# Side-chain replacements in a minibinder against L-2-amino-thiazoline-4-carboxylic acid hydrolase

The target is L-2-amino-thiazoline-4-carboxylic acid hydrolase from Candidatus Thorarchaeota, or possibly one domain of it.

Target sequence: MKDLDERDEELRELVTQIRAARSKPKKLKDLLEKYENEFGPEAEKRVLEIIAENTEKLWVSIAEERENNDIDGILDTLWKSFEQVGGEFTVERTGTSAQIHCTKCPMADTYIKIGKPEYGLIFHCSTDPHIVAGFNPEMEFRITKKLMSSDECCDHYYHLK

Starting binder sequence: QEISLEKRAEELLSELKKLIKNAKKGKTVSKDEVIDAIVALYFYESDFDVDELFEAFKEAVRQ

The two are predicted to dock like this:
């Protein structure tokens, strides 16, 4: 059995490949089977750490390019792009908060279609709090429902004092 | 007439690659275009290393 520390570079590369394949169900399924076979459940904690690190780095860089990283900022970046890839949602906006009601997520559709929603929670949905941590560490984030978990919606909530 | 996620991803990825190519050639790239491209990586299938993408856009933004 290979030491997980010695395989860290290999795992990082596989995580990147899995996340890059989310629009290609057959390739995604093959990569997830490779992950199951070569790493298995004992690698999950390390996978989540790798994803968190990469996600936070990305959103720190995004935030550095903007002047104002408030509630409108997360709507104008993350949610604008999510709509462009086919996400469907509404927003209930106050002066200090935004409540999302998302009823269509193309990524959840993909993972559910291939029978792997649990991996969708790991490789996709786990990014949500790290997006916020990178974009604005003073912003509060909460989610209690996920389409990937067979809930009726995703209910992302953002608050900035 | 629903467009599949794969086709949407291919179209958006093609636009991203064109923007990266222009930035590497030293063409002026607006800050909004850079931000849209970087956020799109969250949703795209991509061959690019995240660190390489950040480096490609930092010079274009600092114009």
């Amino acid at each position: 059995m290979k030491d997980l520390d010695e395989r860290d570079e290999e795992l990082r590369e596989l995580v990147t490949q899995i996340r890059a394949a989310r629009s290609k169900p057959k390739k995604l399924k093959d990569l997830l089977e490779k992950y199951e076979n070569e790493f298995g459940p004992e690698a999950e904690k390390r996978v989540l750490e790798i994803i968190a690190e990469n996600t936070e780095k990305l959103w720190v860089s995004i935030a550095e390019e903007r002047e104002n990283n408030d509630i409108d900022g997360i709507l104008d970046t993350l949610w604008k792009s999510f709509e462009q890839v086919g996400g469907e949602f509404t927003v209930e906006r106050t002066g200090t908060s935004a409540q999302i009601h998302c009823t269509k997520c193309p990524m959840a559709d993909t993972y559910i279609k291939i029978g792997k929603p649990e991996y969708g929670l790991i490789f996709h949905c786990s990014t949500d709090p790290h997006i916020v941590a990178g974009f604005n560490p003073e912003m509060e984030f909460r989610i209690t429902k996920k389409l990937m978990s067979s809930d009726e919606c995703c209910d992302h909530y953002y608050h900035l004092k | 007439q629903e467009i599949s996620l794969e086709k949407r991803a291919e179209e958006l990825l093609s636009e991203l690659k064109k923007l990266i190519k222009n930035a590497k050639k030293g063409k002026t790239v607006s800050k909004d275009e850079v931000i849209d491209a970087i956020v799109a990586l969250y949703f795209y299938e991509s061959d690019f290393d995240v660190d390489e993408l950040f480096e490609a856009f930092k010079e274009a933004v600092r114009q």

All structures and outcomes here are computed predictions, untested by experiment.

## Round 1

In the binder's second helix, Val39 changes to Thr and Leu41 to Trp. Val39 rests against the target's Trp59, Thr77 and Ser81, while Leu41 grazes its Arg22.

The variant underperforms in silico, and the starting design remains the reference. Its placement is uncertain, but a hydroxyl in a partly nonpolar contact and a bulky indole are both plausible costs.

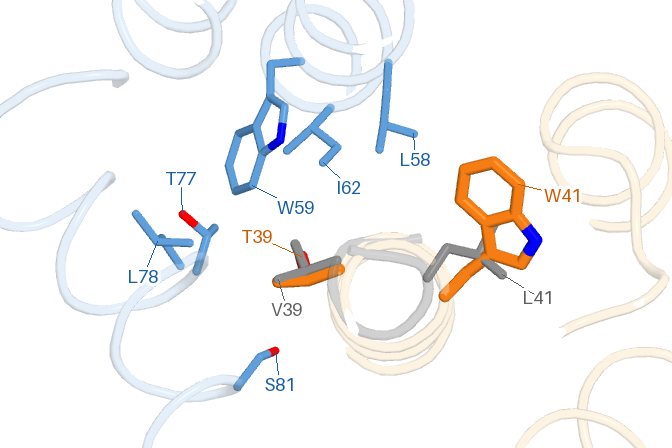
Val39 to Thr and Leu41 to Trp near target Trp59, Thr77 and Ser81, with old side chains gray, new ones orange and target residues blue. The close-ups each come from a single predicted structure, whose polar contacts are dashed; the text counts only contacts that most of the models share.

## Round 2

The binder's Leu41 changes to Phe and Phe43 to His. In the same helix as the peripheral Leu41, Phe43 nestles among the target's Leu78, Ser81, Phe82, Val85 and Met107.

Predicted binding is reduced, with no dependable pose. The smaller, more polar histidine probably suits this greasy patch poorly, although Phe41 may share the blame.

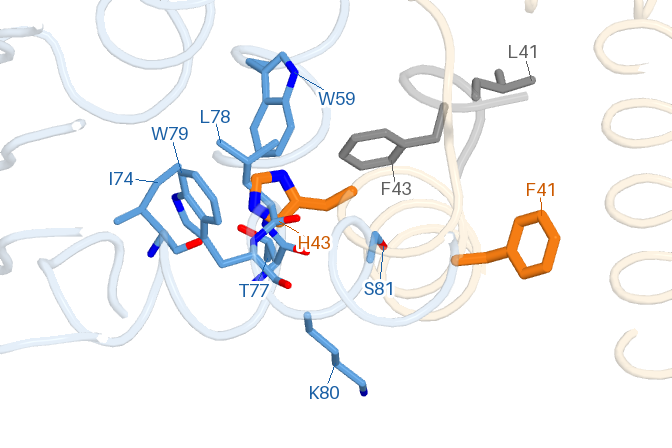
Phe43 to His and Leu41 to Phe, overlaid on the earlier pose near target Trp59, Leu78 and Ser81.

## Round 3

Three replacements fall in the binder's second helix: Ile35 to Leu, Ile38 to Met and Val39 to Ile. Ile35 skims the target's Ile62, Glu65, Arg66 and Thr77, Ile38 brushes its Leu58, and Val39 meets its Trp59.

Predicted binding is essentially unchanged, and the reference stays. The pose is unresolved, but keeping all three positions hydrophobic may limit the effect.

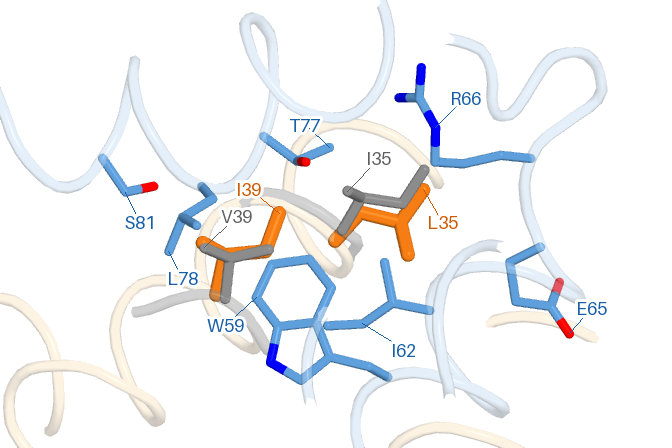
Val39 to Ile and Ile35 to Leu beside target Trp59, Ile62 and Glu65.

## Round 4

The binder's Arg8, in the first helix, changes to Met, and Ile38 to Leu. Arg8 lies against the target's Val85, and Ile38 only just reaches its Leu58.

The variant performs about as well in silico and is not kept. Met8 retains the Val85 contact and Leu38 engages the target's Leu58, Ser61 and Ile62, but the binder's Val39 loses target Ser81. The gain and loss may cancel.

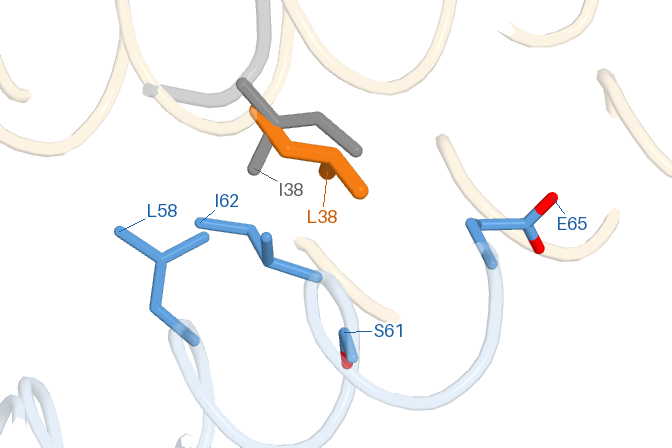
Ile38 to Leu beside target Leu58, Ser61 and Ile62.

## Round 5

In the binder's second helix, Ile38 changes to Trp and Tyr44 to Asp. Both have marginal contacts, Ile38 with the target's Leu58 and Tyr44 with its Arg19, Ala20 and Arg22.

Predicted affinity is lower, and the binder cannot be placed reliably. Tryptophan may be too large where Leu and Met were tolerated, or aspartate, a poor helix former, may unsettle the helix's end.

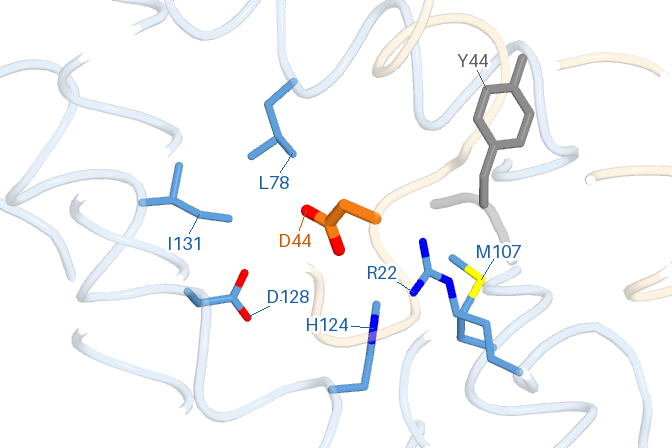
Tyr44 to Asp, overlaid on the earlier pose near target Arg22, Met107 and His124.

## Round 6

The binder's Ile35 changes to Met, Val39 to Tyr and Tyr44 to Asp. Only Val39 has firm contacts, with the target's Trp59, Thr77 and Ser81.

This design is expected to be a weaker binder. No trustworthy pose emerges, but tyrosine could crowd the valine's site, and Asp44 is again a suspect.

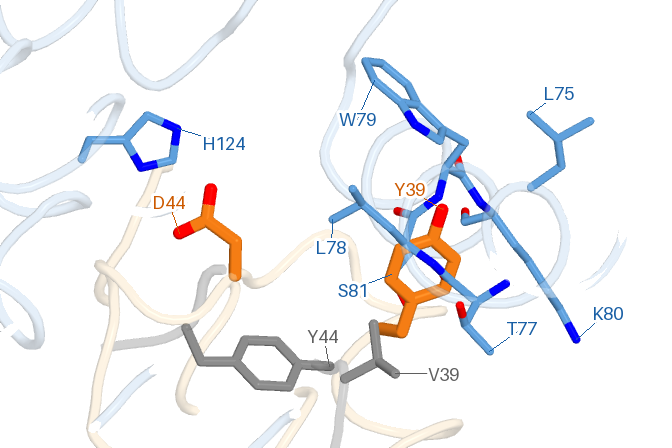
Val39 to Tyr and Tyr44 to Asp, overlaid on the earlier pose near target Thr77, Ser81 and His124.

## Round 7

Each binder helix takes one replacement: Arg8 to Tyr, Tyr42 to Gln and Phe54 to Met. Arg8 touches the target's Val85 and Phe54 its Ser61. Tyr42 hydrogen-bonds to target Thr127, leans on Ile131, and bonds through its backbone to Arg22.

The variant outperforms in silico and becomes the reference. Gln42 keeps the backbone bond and meets target Leu58, while Tyr8 merely grazes target Gln84. Met54 spreads across the target's Leu58, Ser61, Ile62 and Glu65. Its flexible chain may follow that helical surface better than a ring, though no replacement is tested alone.

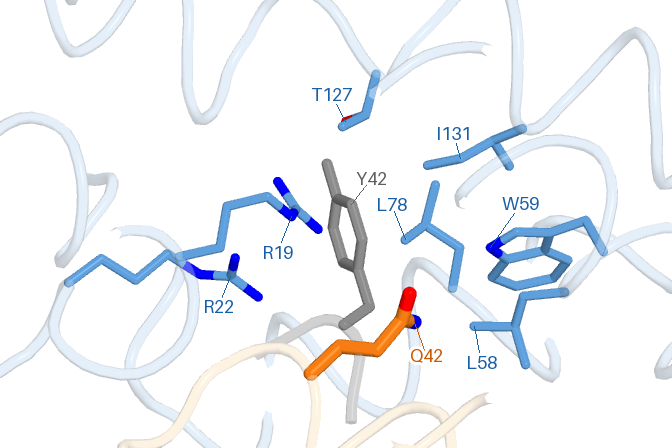
Tyr42 to Gln among target Arg22, Leu58, Thr127 and Ile131.

## Round 8

The binder's Phe43 changes to Leu, and Val50, in the third helix, to Tyr. Phe43 contacts the target's Ser81, Phe82, Val85 and Met107, whereas Val50 hardly reaches its Leu58.

Predicted binding is reduced, and the pose is uncertain. Leucine may fill the patch less completely than a phenyl ring, or Tyr50 may be too bulky.

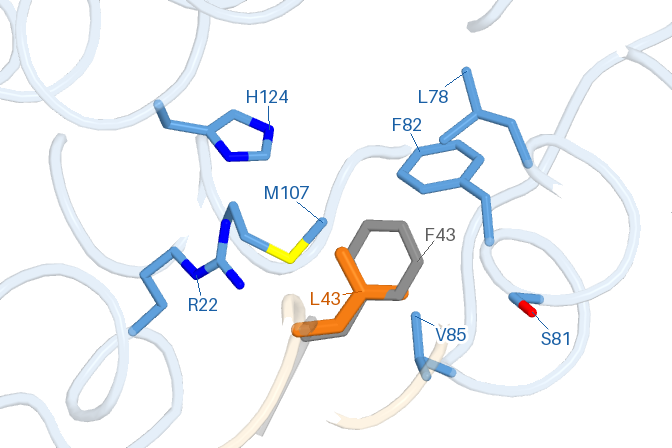
Phe43 to Leu near target Phe82, Val85 and Met107.

## Round 9

The binder's Gln42 changes to Phe, Asp51 to Ser and Lys58 to Glu. Gln42 touches the target's Arg22 and Leu58, and Asp51 skims its Asn54 and Leu58. Lys58, in the third helix, lies along target Ser61 and Glu65 and forms a salt bridge with Glu64.

The variant underperforms in silico, without a settled pose. Reversing the charge beside two target glutamates probably causes repulsion, and restoring a ring at 42 may add to the cost.

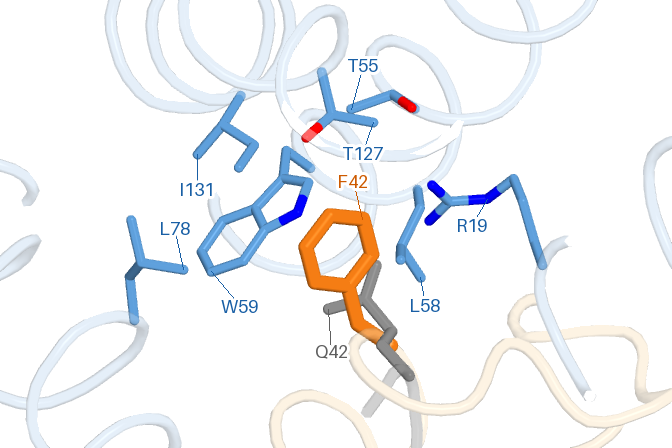
Gln42 to Phe near target Leu58, Trp59 and Ile131.

## Round 10

The binder's Tyr44 changes to Val and Glu45 to Leu. Tyr44 now rests on the target's Val85. Glu45, in the following loop, forms salt bridges with target Lys24 and Lys27 and a backbone hydrogen bond with Ala20.

Predicted affinity is far lower. The pose is unreliable, but leucine cannot pair with lysines, so lost charge complementarity is a likely contributor.

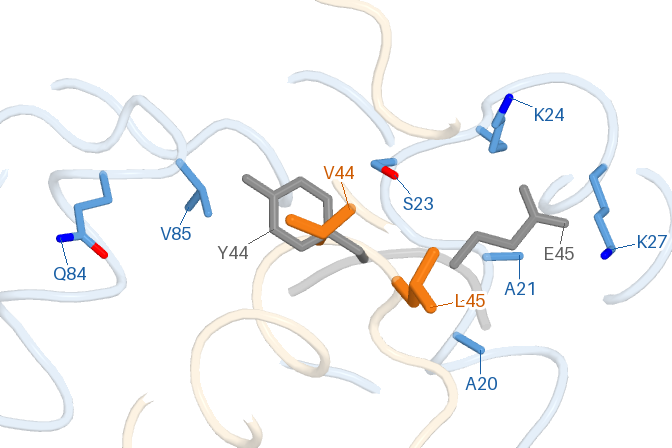
Glu45 to Leu and Tyr44 to Val, overlaid on the earlier pose near target Lys24, Lys27 and Val85.

## Round 11

The binder's Ile35 changes to Val and Glu45 to Ala. Ile35 now sits against the target's Ile62 and Arg66, while Glu45 pairs with its Lys24 and Lys27.

A weaker binder is expected, and its position is unclear. Both side chains shrink, probably sacrificing packing at one site and salt bridges at the other.

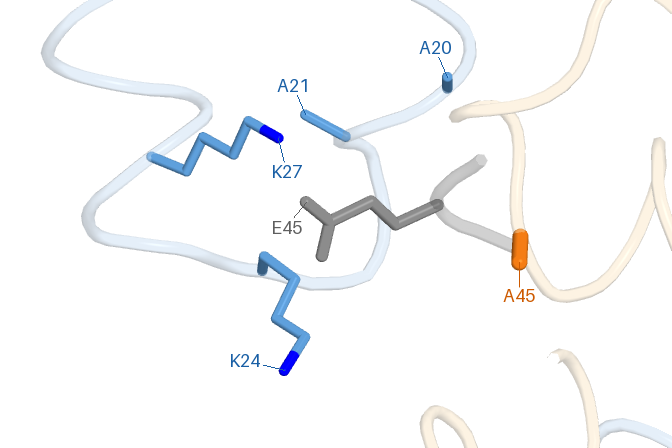
Glu45 to Ala, overlaid on the earlier pose near target Ala20, Lys24 and Lys27.

## Round 12

The binder's Phe43 changes to Leu and Glu45 to Pro. These residues engage the target's patch around Phe82 and its lysine pair, respectively.

Predicted binding is greatly reduced, with no credible pose. Proline lacks both a charge and a backbone amide hydrogen, and it restricts the loop, so two neighboring anchors may fail together.

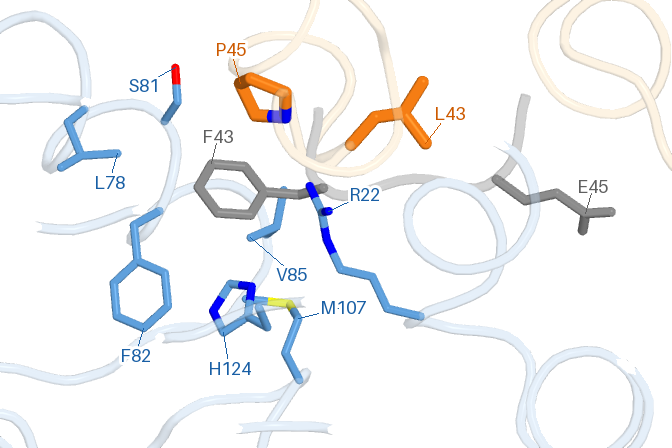
Phe43 to Leu and Glu45 to Pro, overlaid on the earlier pose near target Arg22, Phe82 and Met107.

## Round 13

The binder's Val39 changes to Ala and Glu45 to Gly. Val39 contacts the target's Trp59 and Ser81, and Glu45 its Ala20, Lys24 and Lys27.

The variant underperforms in silico, and its placement is doubtful. Alanine could leave a gap, while glycine removes the charge and may loosen the loop.

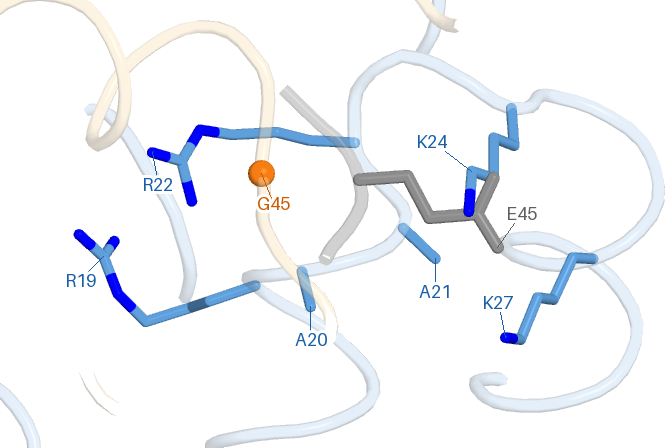
Glu45 to Gly near target Ala20, Lys24 and Lys27.

## Round 14

The binder's Tyr44 changes to Ile, and Phe57, in the third helix, to Tyr. Tyr44 touches the target's Val85, whereas Phe57 has no lasting target contact.

Predicted affinity is higher, and both replacements enter the reference. Ile44 preserves the Val85 contact, and Tyr57 reaches target Glu65. A compact hydrophobe may suffice at 44, with the added hydroxyl at 57 suiting a polar edge.

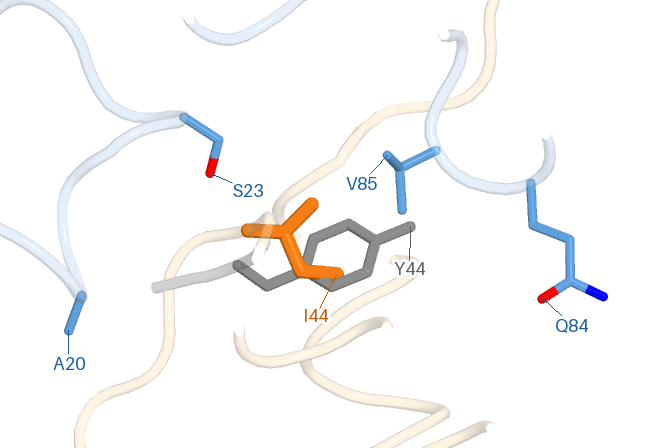
Tyr44 to Ile near target Ser23 and Val85.

## Round 15

The binder's Leu41 changes to Phe and Asp51 to Ser. Leu41 brushes the target's Arg22, and Asp51 its Asn54 and Leu58.

Predicted binding is reduced. Phe41 makes no persistent contact, and Ser51 only skims target Leu58. Elsewhere, the binder's Leu5 gains target Pro106, but its Glu6, Ile35 and Met54 each lose an interaction. The replacements may shift the helices while offering little in return.

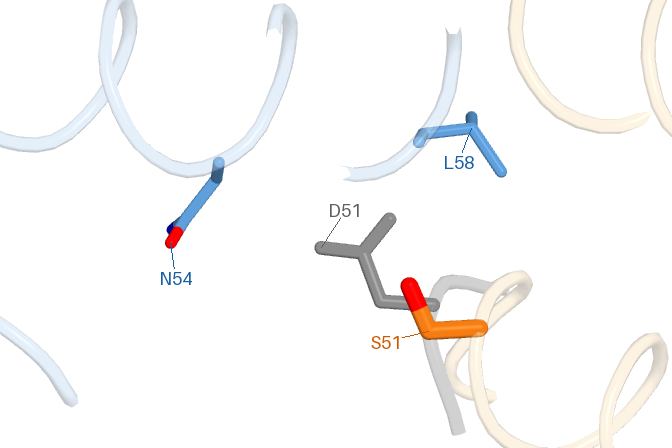
Asp51 to Ser beside target Asn54 and Leu58.

## Round 16

In the binder's second helix, Val39 changes to Ile, Ala40 to Ser and Phe43 to Tyr. Val39 meets the target's Trp59 and Ser81, Ala40 grazes its Ser81 and Val85, and Phe43 occupies the patch that includes its Met107.

The design is expected to be a weaker binder. Ile39 adds target Ile62 and Thr77, and Ser40 hydrogen-bonds to target Ser81, so the contacts alone explain little. Tyr43 does lose target Met107, suggesting that its hydroxyl is unwelcome there.

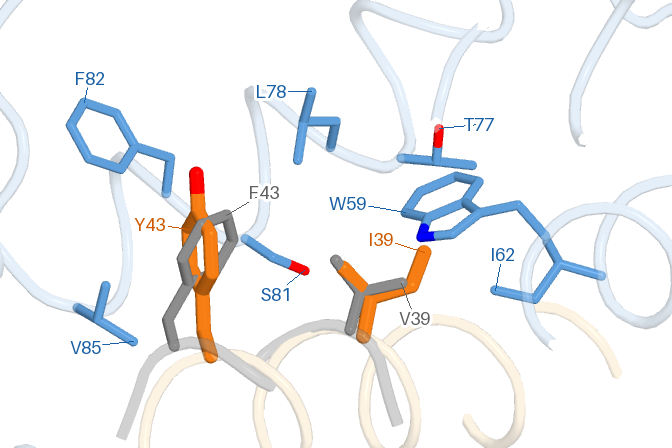
Phe43 to Tyr and Val39 to Ile near target Trp59, Ser81 and Phe82.

## Round 17

In the binder's third helix, Asp51 changes to Leu and Val61 to Glu. Asp51 lightly touches the target's Asn54 and Leu58, and Val61 has no stable contact.

Predicted binding is greatly improved, making this the reference. Leu51 settles against the target's Lys57 and Leu58, while Glu61 stays clear. The binder's Ile38, Val39 and Gln42 also gain contacts, although a few others disappear. Covering nonpolar surface with leucine instead of a carboxylate is the likeliest reason, but Glu61 could help indirectly.

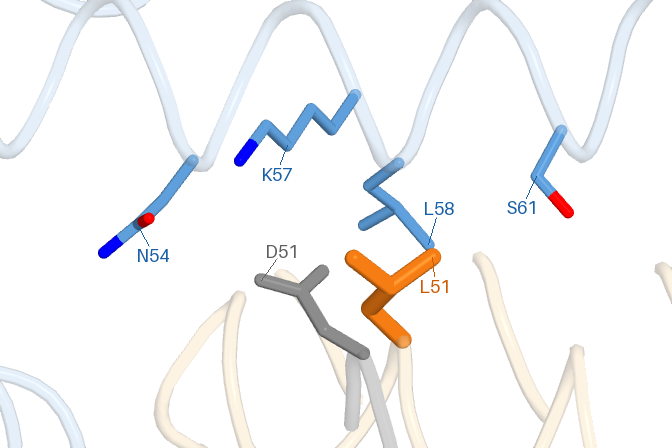
Asp51 to Leu beside target Lys57 and Leu58.

## Round 18

The binder's Ala40 changes to Ile, Asp47 to Glu and Phe48 to Pro. Ala40 skims the target's Ser81 and Val85. At the start of the third helix, Asp47 pairs with target Arg19 and touches Asn54, while Phe48 grazes target Thr16.

The variant outperforms in silico and takes over as the reference. Ile40 lies against target Ser81 and Gln84, and Pro48 against Asn54. Glu47 keeps its salt bridge and extends to target Leu58. Longer side chains may close gaps, and proline often suits a helix's first turn.

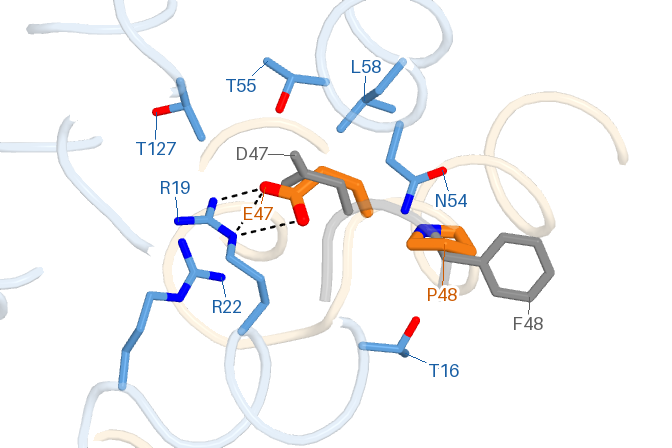
Asp47 to Glu and Phe48 to Pro near target Arg19, Asn54 and Leu58.

## Round 19

The binder's Glu6 changes to Lys and Ser46 to Gly. Glu6, in the first helix, forms a salt bridge with the target's Lys24, and the loop residue Ser46 touches its Thr16.

Predicted binding is about the same, so the reference stands. Lys6 loses contact, Gly46 only brushes target Thr16 and Ala20, and the binder's Met54 gains target Ser61. The lost salt bridge, which comes and goes in other designs, may matter little.

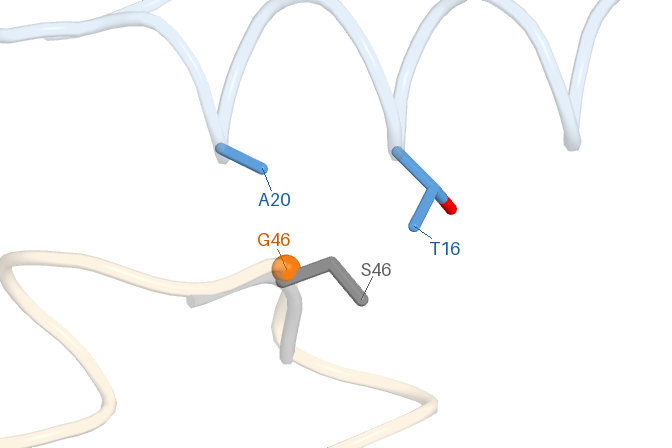
Ser46 to Gly beside target Thr16 and Ala20.

## What the predictions favor

The best design comes from round 18 and carries the replacements of rounds 7, 14, 17 and 18. Its interface is confidently modelled, and its predicted binding is far stronger than that of the starting design.

Final binder sequence: QEISLEKYAEELLSELKKLIKNAKKGKTVSKDEVIDAIVILQFIESEPDVLELMEAYKEAERQ

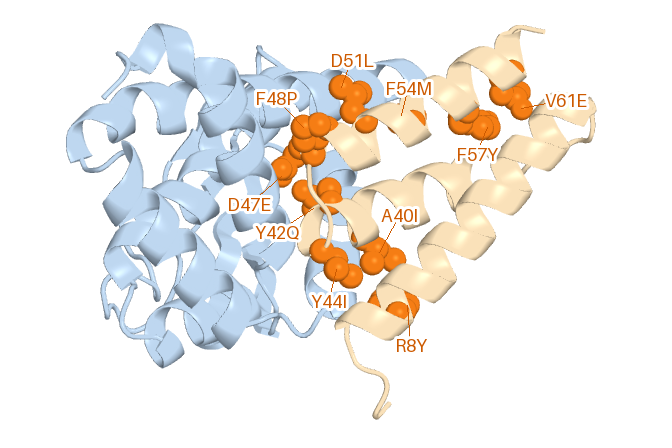
The final complex, with the target pale blue, the binder pale orange and side chains that differ from the start as orange spheres.

Because replacements always come in groups, these preferences are inferences. The predictions favor a hydrophobic center, with the binder's Phe43 against the target's Leu78, Phe82, Val85 and Met107, and its Val39 against target Trp59. Along the target helix bearing Leu58 and Glu65, they favor nonaromatic side chains: Gln42, Leu51 and Met54. Isoleucine suits binder positions 40 and 44, and proline suits 48.

Around this center they favor complementary charges, with the binder's Asp36 facing target Lys80, Glu47 facing Arg19 and Lys58 facing Glu64. Binder Glu45 also appears worth keeping. Every variant that replaces it underperforms in silico, although the final model shows only its backbone bond to target Arg22.

The predictions discourage large rings at binder positions 38, 39 and 41, His, Leu or Tyr at 43, Asp at 44, Ser at 51 and an acid at 58.